Mutating a minibinder against a Pseudoclavibacter redoxin domain

The target is a redoxin domain-containing protein from Pseudoclavibacter.

Target sequence: MITTLPPFALPDQFGAVVRREDLAGPICLVFYPHAFTPVCTGELDRLAAAHDRFHAAGVHLLAASTDPVSALAAWHRATPRPFPLLSDFWPHGALAAACEAFDPATGDARRVSLWADADGRVVDRVSSPAGSPRPGEWYERMLRAASPAAQPRAGTPPTGASEAAPAGAPGGPGRI

Starting binder sequence: GLTPEERREFERFQRRMKRMLAEARRNGIPIPRDVVEDHVDEYARHAGGKIDEEELRRLKAELAR

Backbone model:
């Protein structure tokens, strides 16, 4: 298992080069097999709906597949995303391979998400099998850890009373 | 031309394209022909012009079927 996010300089869906060394703060890097599939679309839609929470936490949310820029641009035009879709196309799958997230039999990235802190240390990862979305609770846990202002104060009583509809639990916008 | 390693990489790319297109069709999300052709052209650009133009044309035609 890798312990440090490798360097990268990859184009996004607009052809703009995103460089690891230019990203100050934590990074959530989401590998997926390829554009234009229902499972990847659904996962990225949920992340898009939660993007303001990543931004508020100072976290760079990035997605990466082995698709070329042209395919990612077309996918973005069909379904805009508020975060970069990195093209790990050339050298093919090099970032995914360095992150232990490349399948050489298919040439696809695996369904792996990595969370790195501001120093580039990988603090956790999650994966799911083909056809299964990654659990949203993993992202929720990582976001909570990255948001120190959200920690409860000592002595604060629990607020789970019967009339409390929990904010940010079921049904709230931005839920992953 | 391509070295043997580059040839194997190109063959893997072709299989990946075919698999991706078949999966997209099965899921009712066909990939537009111009995106498929741009995909092939982007690969050819990274291959530094080593892939014959007739071979690229045949691949584009094959992927369009």
């Amino acid at each position: 298992m890798i312990t440090t996010l490798p360097p990268f300089a990859l184009p996004d869906q607009f052809g703009a080069v995103v460089r690891r060394e230019d990203l100050a703060g934590p990074i959530c890097l989401v590998f997926y097999p390829h554009a234009f599939t229902p499972v990847c679309t659904g996962e990225l839609d949920r992340l898009a709906a939660a993007h303001d929470r990543f931004h508020a936490a100072g976290v760079h949310l990035l997605a990466a597949s082995t698709d070329p820029v042209s395919a990612l641009a077309a996918w973005h035009r069909a379904t805009p995303r508020p975060f970069p879709l990195l093209s790990d196309f050339w050298p093919h799958g090099a970032l995914a391979a360095a992150c232990e997230a490349f399948d050489p039999a298919t040439g696809d990235a695996r369904r792996v998400s990595l969370w790195a802190d501001a120093d580039g240390r990988v603090v956790d990862r999650v994966s799911s099998p083909a056809g299964s979305p990654r659990p949203g609770e993993w992202y929720e846990r990582m976001l909570r850890a990255a948001s120190p202002a959200a920690q409860p104060r000592a002595g604060t009583p629990p607020t789970g009373a019967s009339e409390a509809a929990p904010a940010g639990a079921p049904g709230g916008p931005g839920r992953i | 031309g391509l070295t043997p390693e580059e040839r194997r990489e190109f063959e893997r790319f072709q299989r990946r394209m075919k698999r991706m297109l078949a999966e997209a069709r099965r899921n009712g999300i066909p990939i537009p022909r111009d995106v498929v052709e741009d995909h092939v052209d982007e690969y050819a650009r990274h291959a530094g012009g080593k892939i014959d133009e007739e071979e690229l044309r045949r691949l584009k035609a094959e992927l369009a079927r």

All structures here are modeled, so every effect on binding is a prediction rather than a measurement.

The first variant changes E to R at position 9, in the binder's first helix, where the glutamate has no steady contact with the target. Which way does the affinity move?

Result: Upward, by prediction. R9 makes no steady contact either, and the binder's I29 stops packing against the target's F36, so the contacts don't explain the gain. Reversing the charge might help at longer range. The mutation is carried forward.

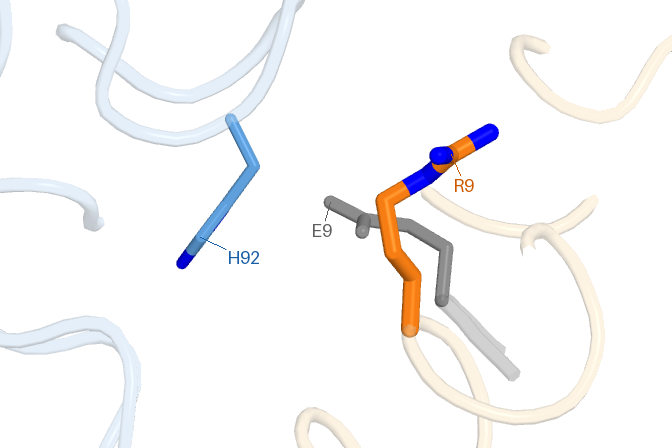
E to R at binder position 9 near the target's H92, with the old side chain gray, the new one orange and the target blue. Each close-up shows one of several predicted models, with close polar atoms joined by dashes; the text goes by what most predictions agree on, which may be fewer bonds.

The next variant changes R to L at position 19, M to Q at position 20 and H to F at position 39. R19 forms a salt bridge with the target's D108 and hydrogen-bonds to its T106 backbone. M20 rests against the target's H34, and H39, in the second helix, against its P68 and A71. Does this set strengthen, weaken or preserve binding?

Result: It roughly preserves it, by this estimate. L19 loses the arginine's contacts, but Q20 adds hydrogen bonds to the target's D67 and A35 backbone, and F39 extends its packing to the target's S70. Gains and losses may cancel. The best design so far stays the same.

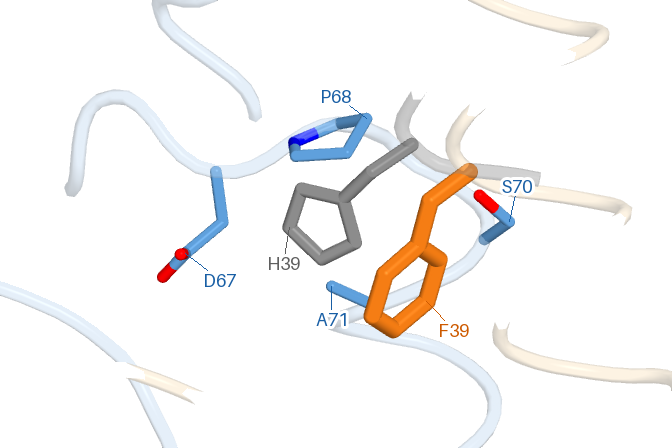
H to F at binder position 39, with the target's D67, P68, S70 and A71.

Now come R to Q at position 12 and E to L at position 23, both in the first helix. R12 lies against the target's F102, T106 and G107 and hydrogen-bonds to its P104 backbone. E23 hydrogen-bonds to the target's H34 and touches its T37. Does the binder attach better than before?

Result: No, it is predicted to attach less well. Q12 bonds to the target's backbone at P104 and A105 but no longer packs against F102 or G107. L23 trades its hydrogen bond for contact with the target's F36. The binder's R16 also loses its links to the target's P33, T66 and D67. Either mutation could be responsible, and both are dropped.

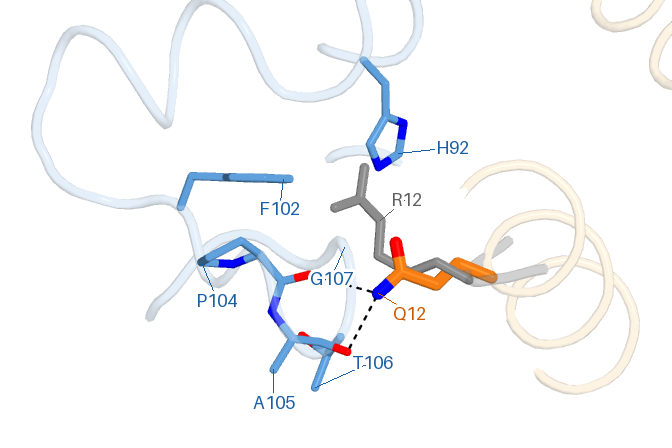
R to Q at binder position 12, with the target's H92, F102 and P104 to G107.

What is the impact of R to E at position 12 alone, replacing the arginine that lies along the target's loop from F102 to G107?

Result: Predicted binding strength decreases. E12 has no steady contact, and the binder's R16 shifts from the target's P33, T66 and D67 toward its H92. Glutamate's side chain cannot donate a hydrogen bond to a backbone carbonyl, and its charge may be unwelcome near the target's D108. R12 stays.

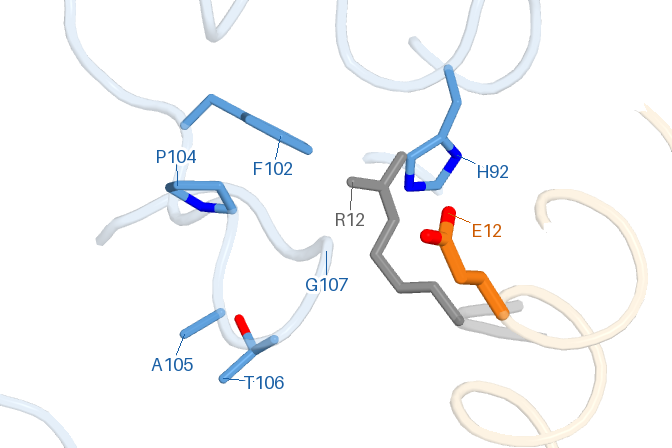
R to E at binder position 12, beside the target's H92, F102 and P104 to G107.

Should R to Q at position 12, by itself, go into an affinity-maturation round? The arginine it replaces both packs against that target loop and bonds to its backbone.

Result: No, it is predicted to undermine binding badly. Q12 again bonds to the target's P104 and A105 backbone, but covers less of the loop. The binder's M20 and V35 also lose their packing against the target's H34 and A74, respectively. In this background, arginine's reach or charge seems to matter more than an added hydrogen bond.

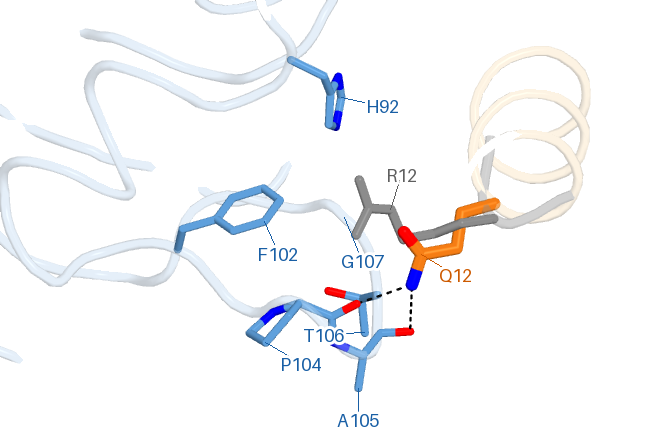
R to Q at binder position 12, shown against the target's H92, F102 and P104 to G107.

Another variant pairs R to K at position 12, on the same target loop, with A to Y at position 47, where the second helix only grazes the target's W90. In which direction does the affinity go?

Result: Downward, in the model. Y47 does pack against the target's W90, and K12 keeps the bond to its P104 backbone, but the arginine's packing is gone. Positive charge alone may not replace arginine's broad, flat tip, although the tyrosine could share the blame. Neither mutation is kept.

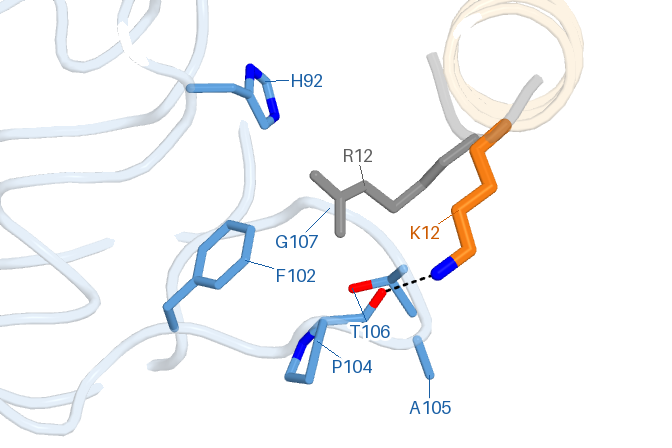
R to K at binder position 12, with the target's H92, F102 and P104 to G107.

What is the best estimate for R to Q at position 12 together with A to Q at position 47? The old residues are again the arginine along the target's loop and the alanine at the edge of its W90.

Result: Binding weakens, by this estimate. Q12 makes the same contacts as before, Q47 hardly reaches the target's W90, and the binder's R16 turns toward the target's H92. The drop is smaller than with Q12 alone, so Q47 may help a little, but the pair is set aside.

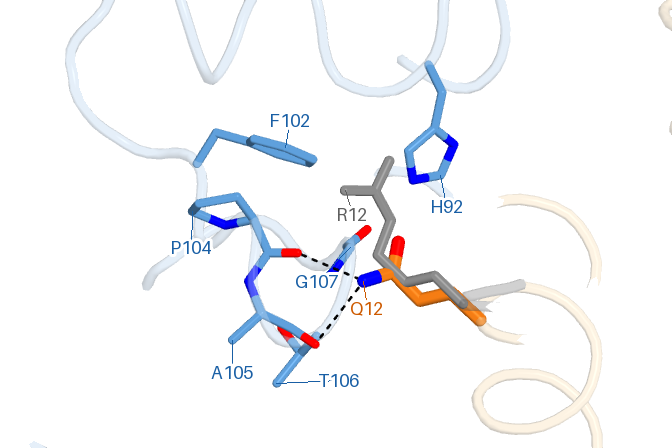
R to Q at binder position 12, near the target's H92, F102 and P104 to G107.

Does the binder attach better with R to Q at position 12 and E to A at position 54? R12 still lies along the target's loop, while E54, in the third helix, has no steady target contact.

Result: No, the model has it attaching far less well. A54 makes no steady contact either, and the binder's R16 loses its links to the target's P33, T66 and D67. The outcome resembles that of Q12 alone, suggesting that position 12 accounts for it. Both mutations are discarded.

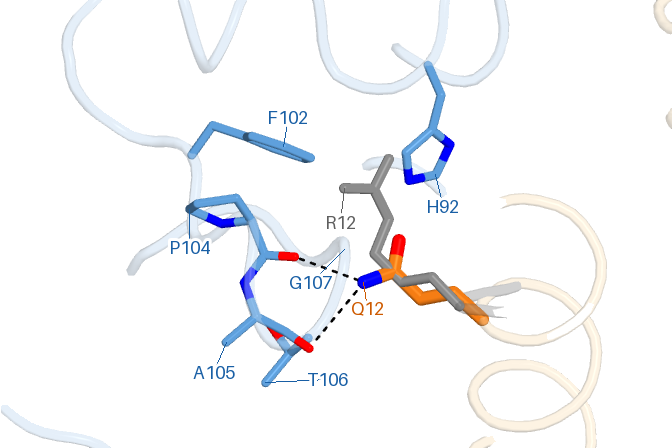
R to Q at binder position 12, alongside the target's H92, F102 and P104 to G107.

Next are N to G at position 27 and A to Q at position 47. N27, in the loop after the first helix, packs against the target's P38, and A47 just brushes its W90. How does this affect binding strength?

Result: Predicted binding strength increases. Neither new residue does more than graze the target. The binder's R12 gains packing against the target's A105, but F13, E23 and H39 of the binder each lose a contact, so the contacts offer no clear explanation. Glycine's flexibility may ease the turn out of the helix, though the two effects cannot be separated. Both mutations join R9 in the best design so far.

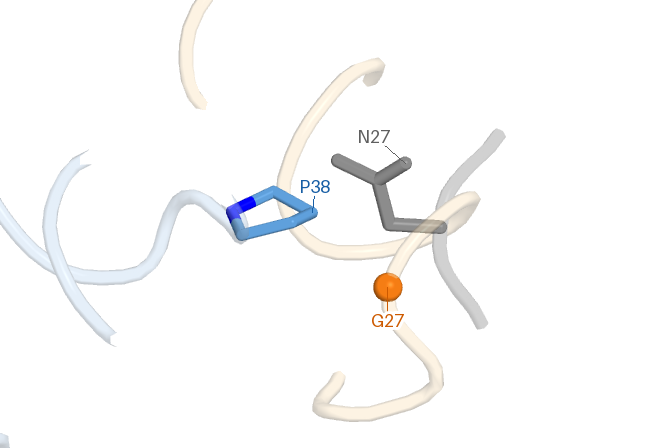
N to G at binder position 27, with the target's P38.

Should R to K at position 12, M to T at position 20 and H to Y at position 39 be taken forward? R12 now packs along the target's P104 to G107, M20 against its H34, and H39 against its P68 and F89.

Result: No, together they are predicted to weaken binding greatly. Y39 gains a hydrogen bond to the target's D67, but K12 keeps only the backbone bond to P104, and the shorter T20 scarcely reaches H34. The binder's Y43 also comes off the target's W90. Lost packing at several points is a plausible cause.

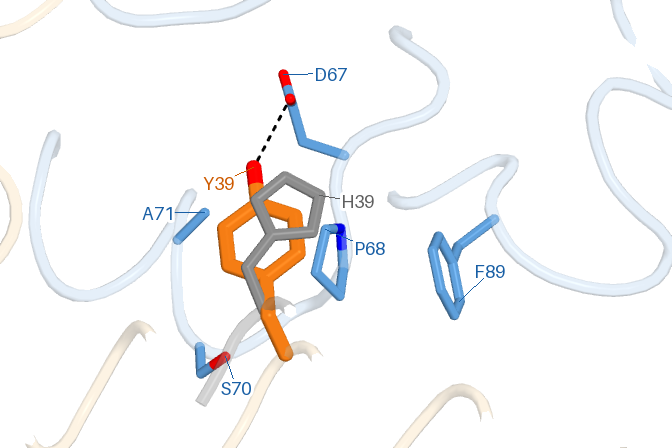
H to Y at binder position 39, with the target's D67, P68, S70, A71 and F89.

This variant changes R to Q at position 12, A to S at position 24 and H to R at position 46. R12 covers the target's P104 to G107, A24 packs against its F36, and H46, in the second helix, sits against its F89 and W90. Which way does the affinity move?

Result: Upward, according to the model. Q12 bonds to the target's P104 and A105 backbone, S24 only skims its F36 and T37, and R46 keeps the packing against F89 and W90. Arginine can pair favorably with aromatic rings, which may help here. The binder's R16 moves to the target's H92, but it also does so in weaker variants.

Since Q12 alone is strongly unfavorable in the earlier background, its effect seems to depend on the surrounding sequence. No single mutation can take the credit, and all three are carried forward.

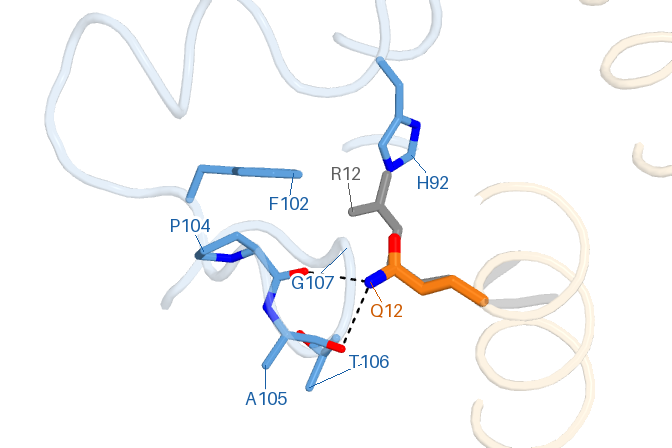
R to Q at binder position 12, with the target's H92, F102 and P104 to G107 drawn.

Do R to M at position 8, G to W at position 28 and E to Y at position 42 strengthen, weaken or preserve binding? R8 has no steady target contact, G28 is a loop residue skirting the target's F36, T37 and P38, and E42 packs against its F89.

Result: They weaken it severely, by this estimate. The model finds no reliable placement for the binder, so there are no new contacts to read. Tryptophan in place of a loop glycine could strain the turn or crowd the target, but the other mutations may contribute. None is kept.

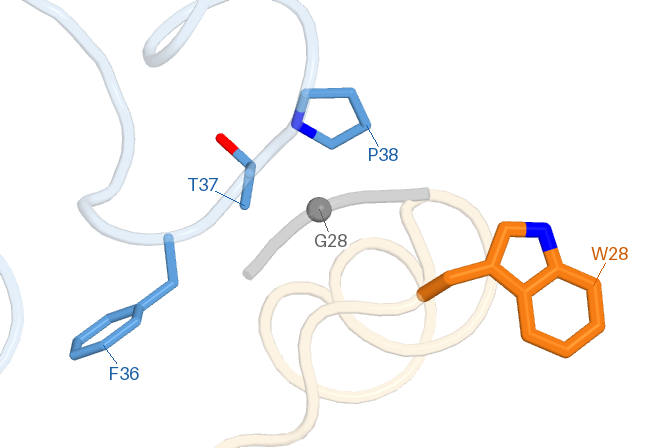
G to W at binder position 28, overlaid on the earlier design's pose, with the target's F36, T37 and P38.

Does the binder attach better after E to K at position 23, V to L at position 35 and E to Q at position 42? E23 touches the target's T37, V35 in the second helix sits against its helical residues A71 and A74, and E42 touches its F89.

Result: No, it is expected to attach much less well, and again its position on the target is uncertain. Leucine may be too large for the valine's spot, or losing both glutamates may upset the charge balance. These are guesses, and the variant is dropped.

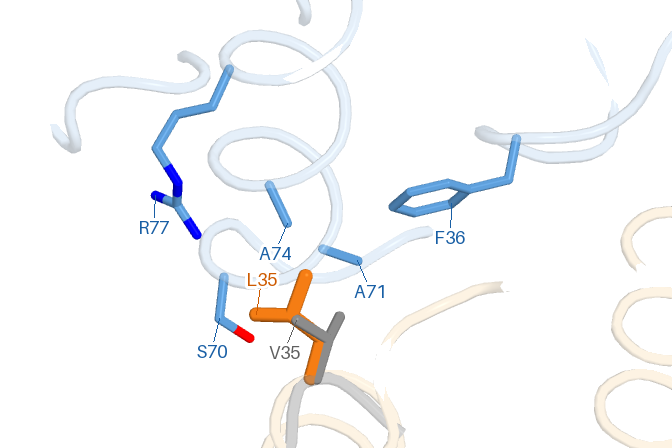
V to L at binder position 35, overlaid on the earlier design's pose, with the target's F36, S70, A71, A74 and R77.

What is the impact of P to W at position 30, where a loop proline makes only glancing contact with the target's F36?

Result: Predicted binding strength falls sharply. W30 finds no steady contact, and the neighboring I29 loses its backbone hydrogen bond to the target's F36. The proline probably holds the loop in a shape that allows this bond. The binder's R16 gains a salt bridge to the target's D108, apparently without making up the loss. P30 stays.

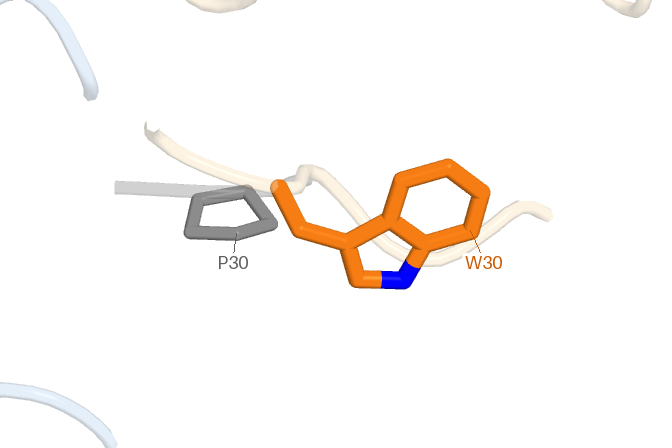
P to W at binder position 30, with no target residue close enough to be drawn.

Should Q to L at position 12 and E to H at position 23 go into an affinity-maturation round? Q12 hydrogen-bonds to the target's P104 and A105 backbone and touches its T106, while E23 packs against its T37.

Result: No, they are predicted to undermine binding. H23 keeps the contact with the target's T37, and L12 packs against its T106 and G107, but leucine's side chain cannot form hydrogen bonds. Losing those bonds is a likely cost, although the change at position 23 may also matter.

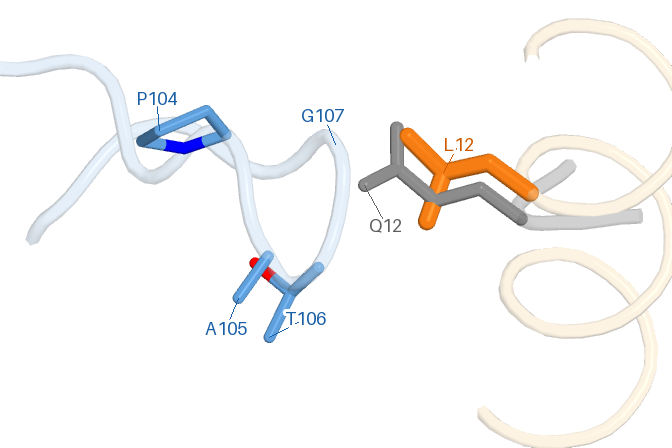
Q to L at binder position 12, with the target's P104, A105, T106 and G107.

The best design overall carries R9, Q12, S24, G27, R46 and Q47, and is predicted to bind far better than the starting binder, with a confidently modeled interface.

Final binder sequence: GLTPEERRRFEQFQRRMKRMLAESRRGGIPIPRDVVEDHVDEYARRQGGKIDEEELRRLKAELAR

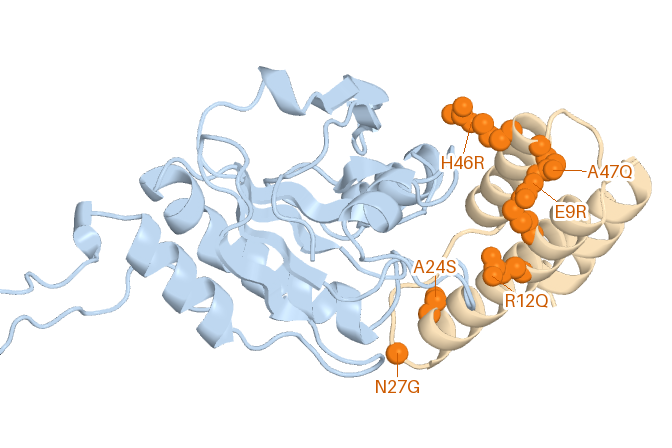
The final complex, with the target pale blue, the binder pale orange and the side chains that differ from the start as orange spheres.

So what does this target want? Along the binder's first helix, the predictions favor a hydrogen-bond donor at position 12 facing the target's P104 backbone: arginine in the earlier designs, glutamine only in the final combination. Glutamate does poorly there, as do the variants containing lysine or leucine. R16 lies against the target's H34, H92, T106 and G107, with M20 on its H34 and E23 on its T37. R19 pairs with the target's D108, though that bridge appears replaceable when other contacts are gained. Arginine beats glutamate at position 9 despite having no steady contact.

In the binder's loop, the predictions favor keeping P30, with the hydrophobic I29 and I31 against the target's F36. G27 belongs to an improved combination, whereas both variants with tryptophan in this loop fare very badly.

In the second helix, the favored design sets the compact V35 against the target's A71 and A74, and brings the rings and long side chains of H39, E42, Y43 and R46 to its patch of P68, F89 and W90. Both variants that replace E42 lose a reliable placement, though other mutations accompany that change. Overall, the predictions favor preserving this packing and the loop's shape, and judging each mutation in the sequence where it will be used.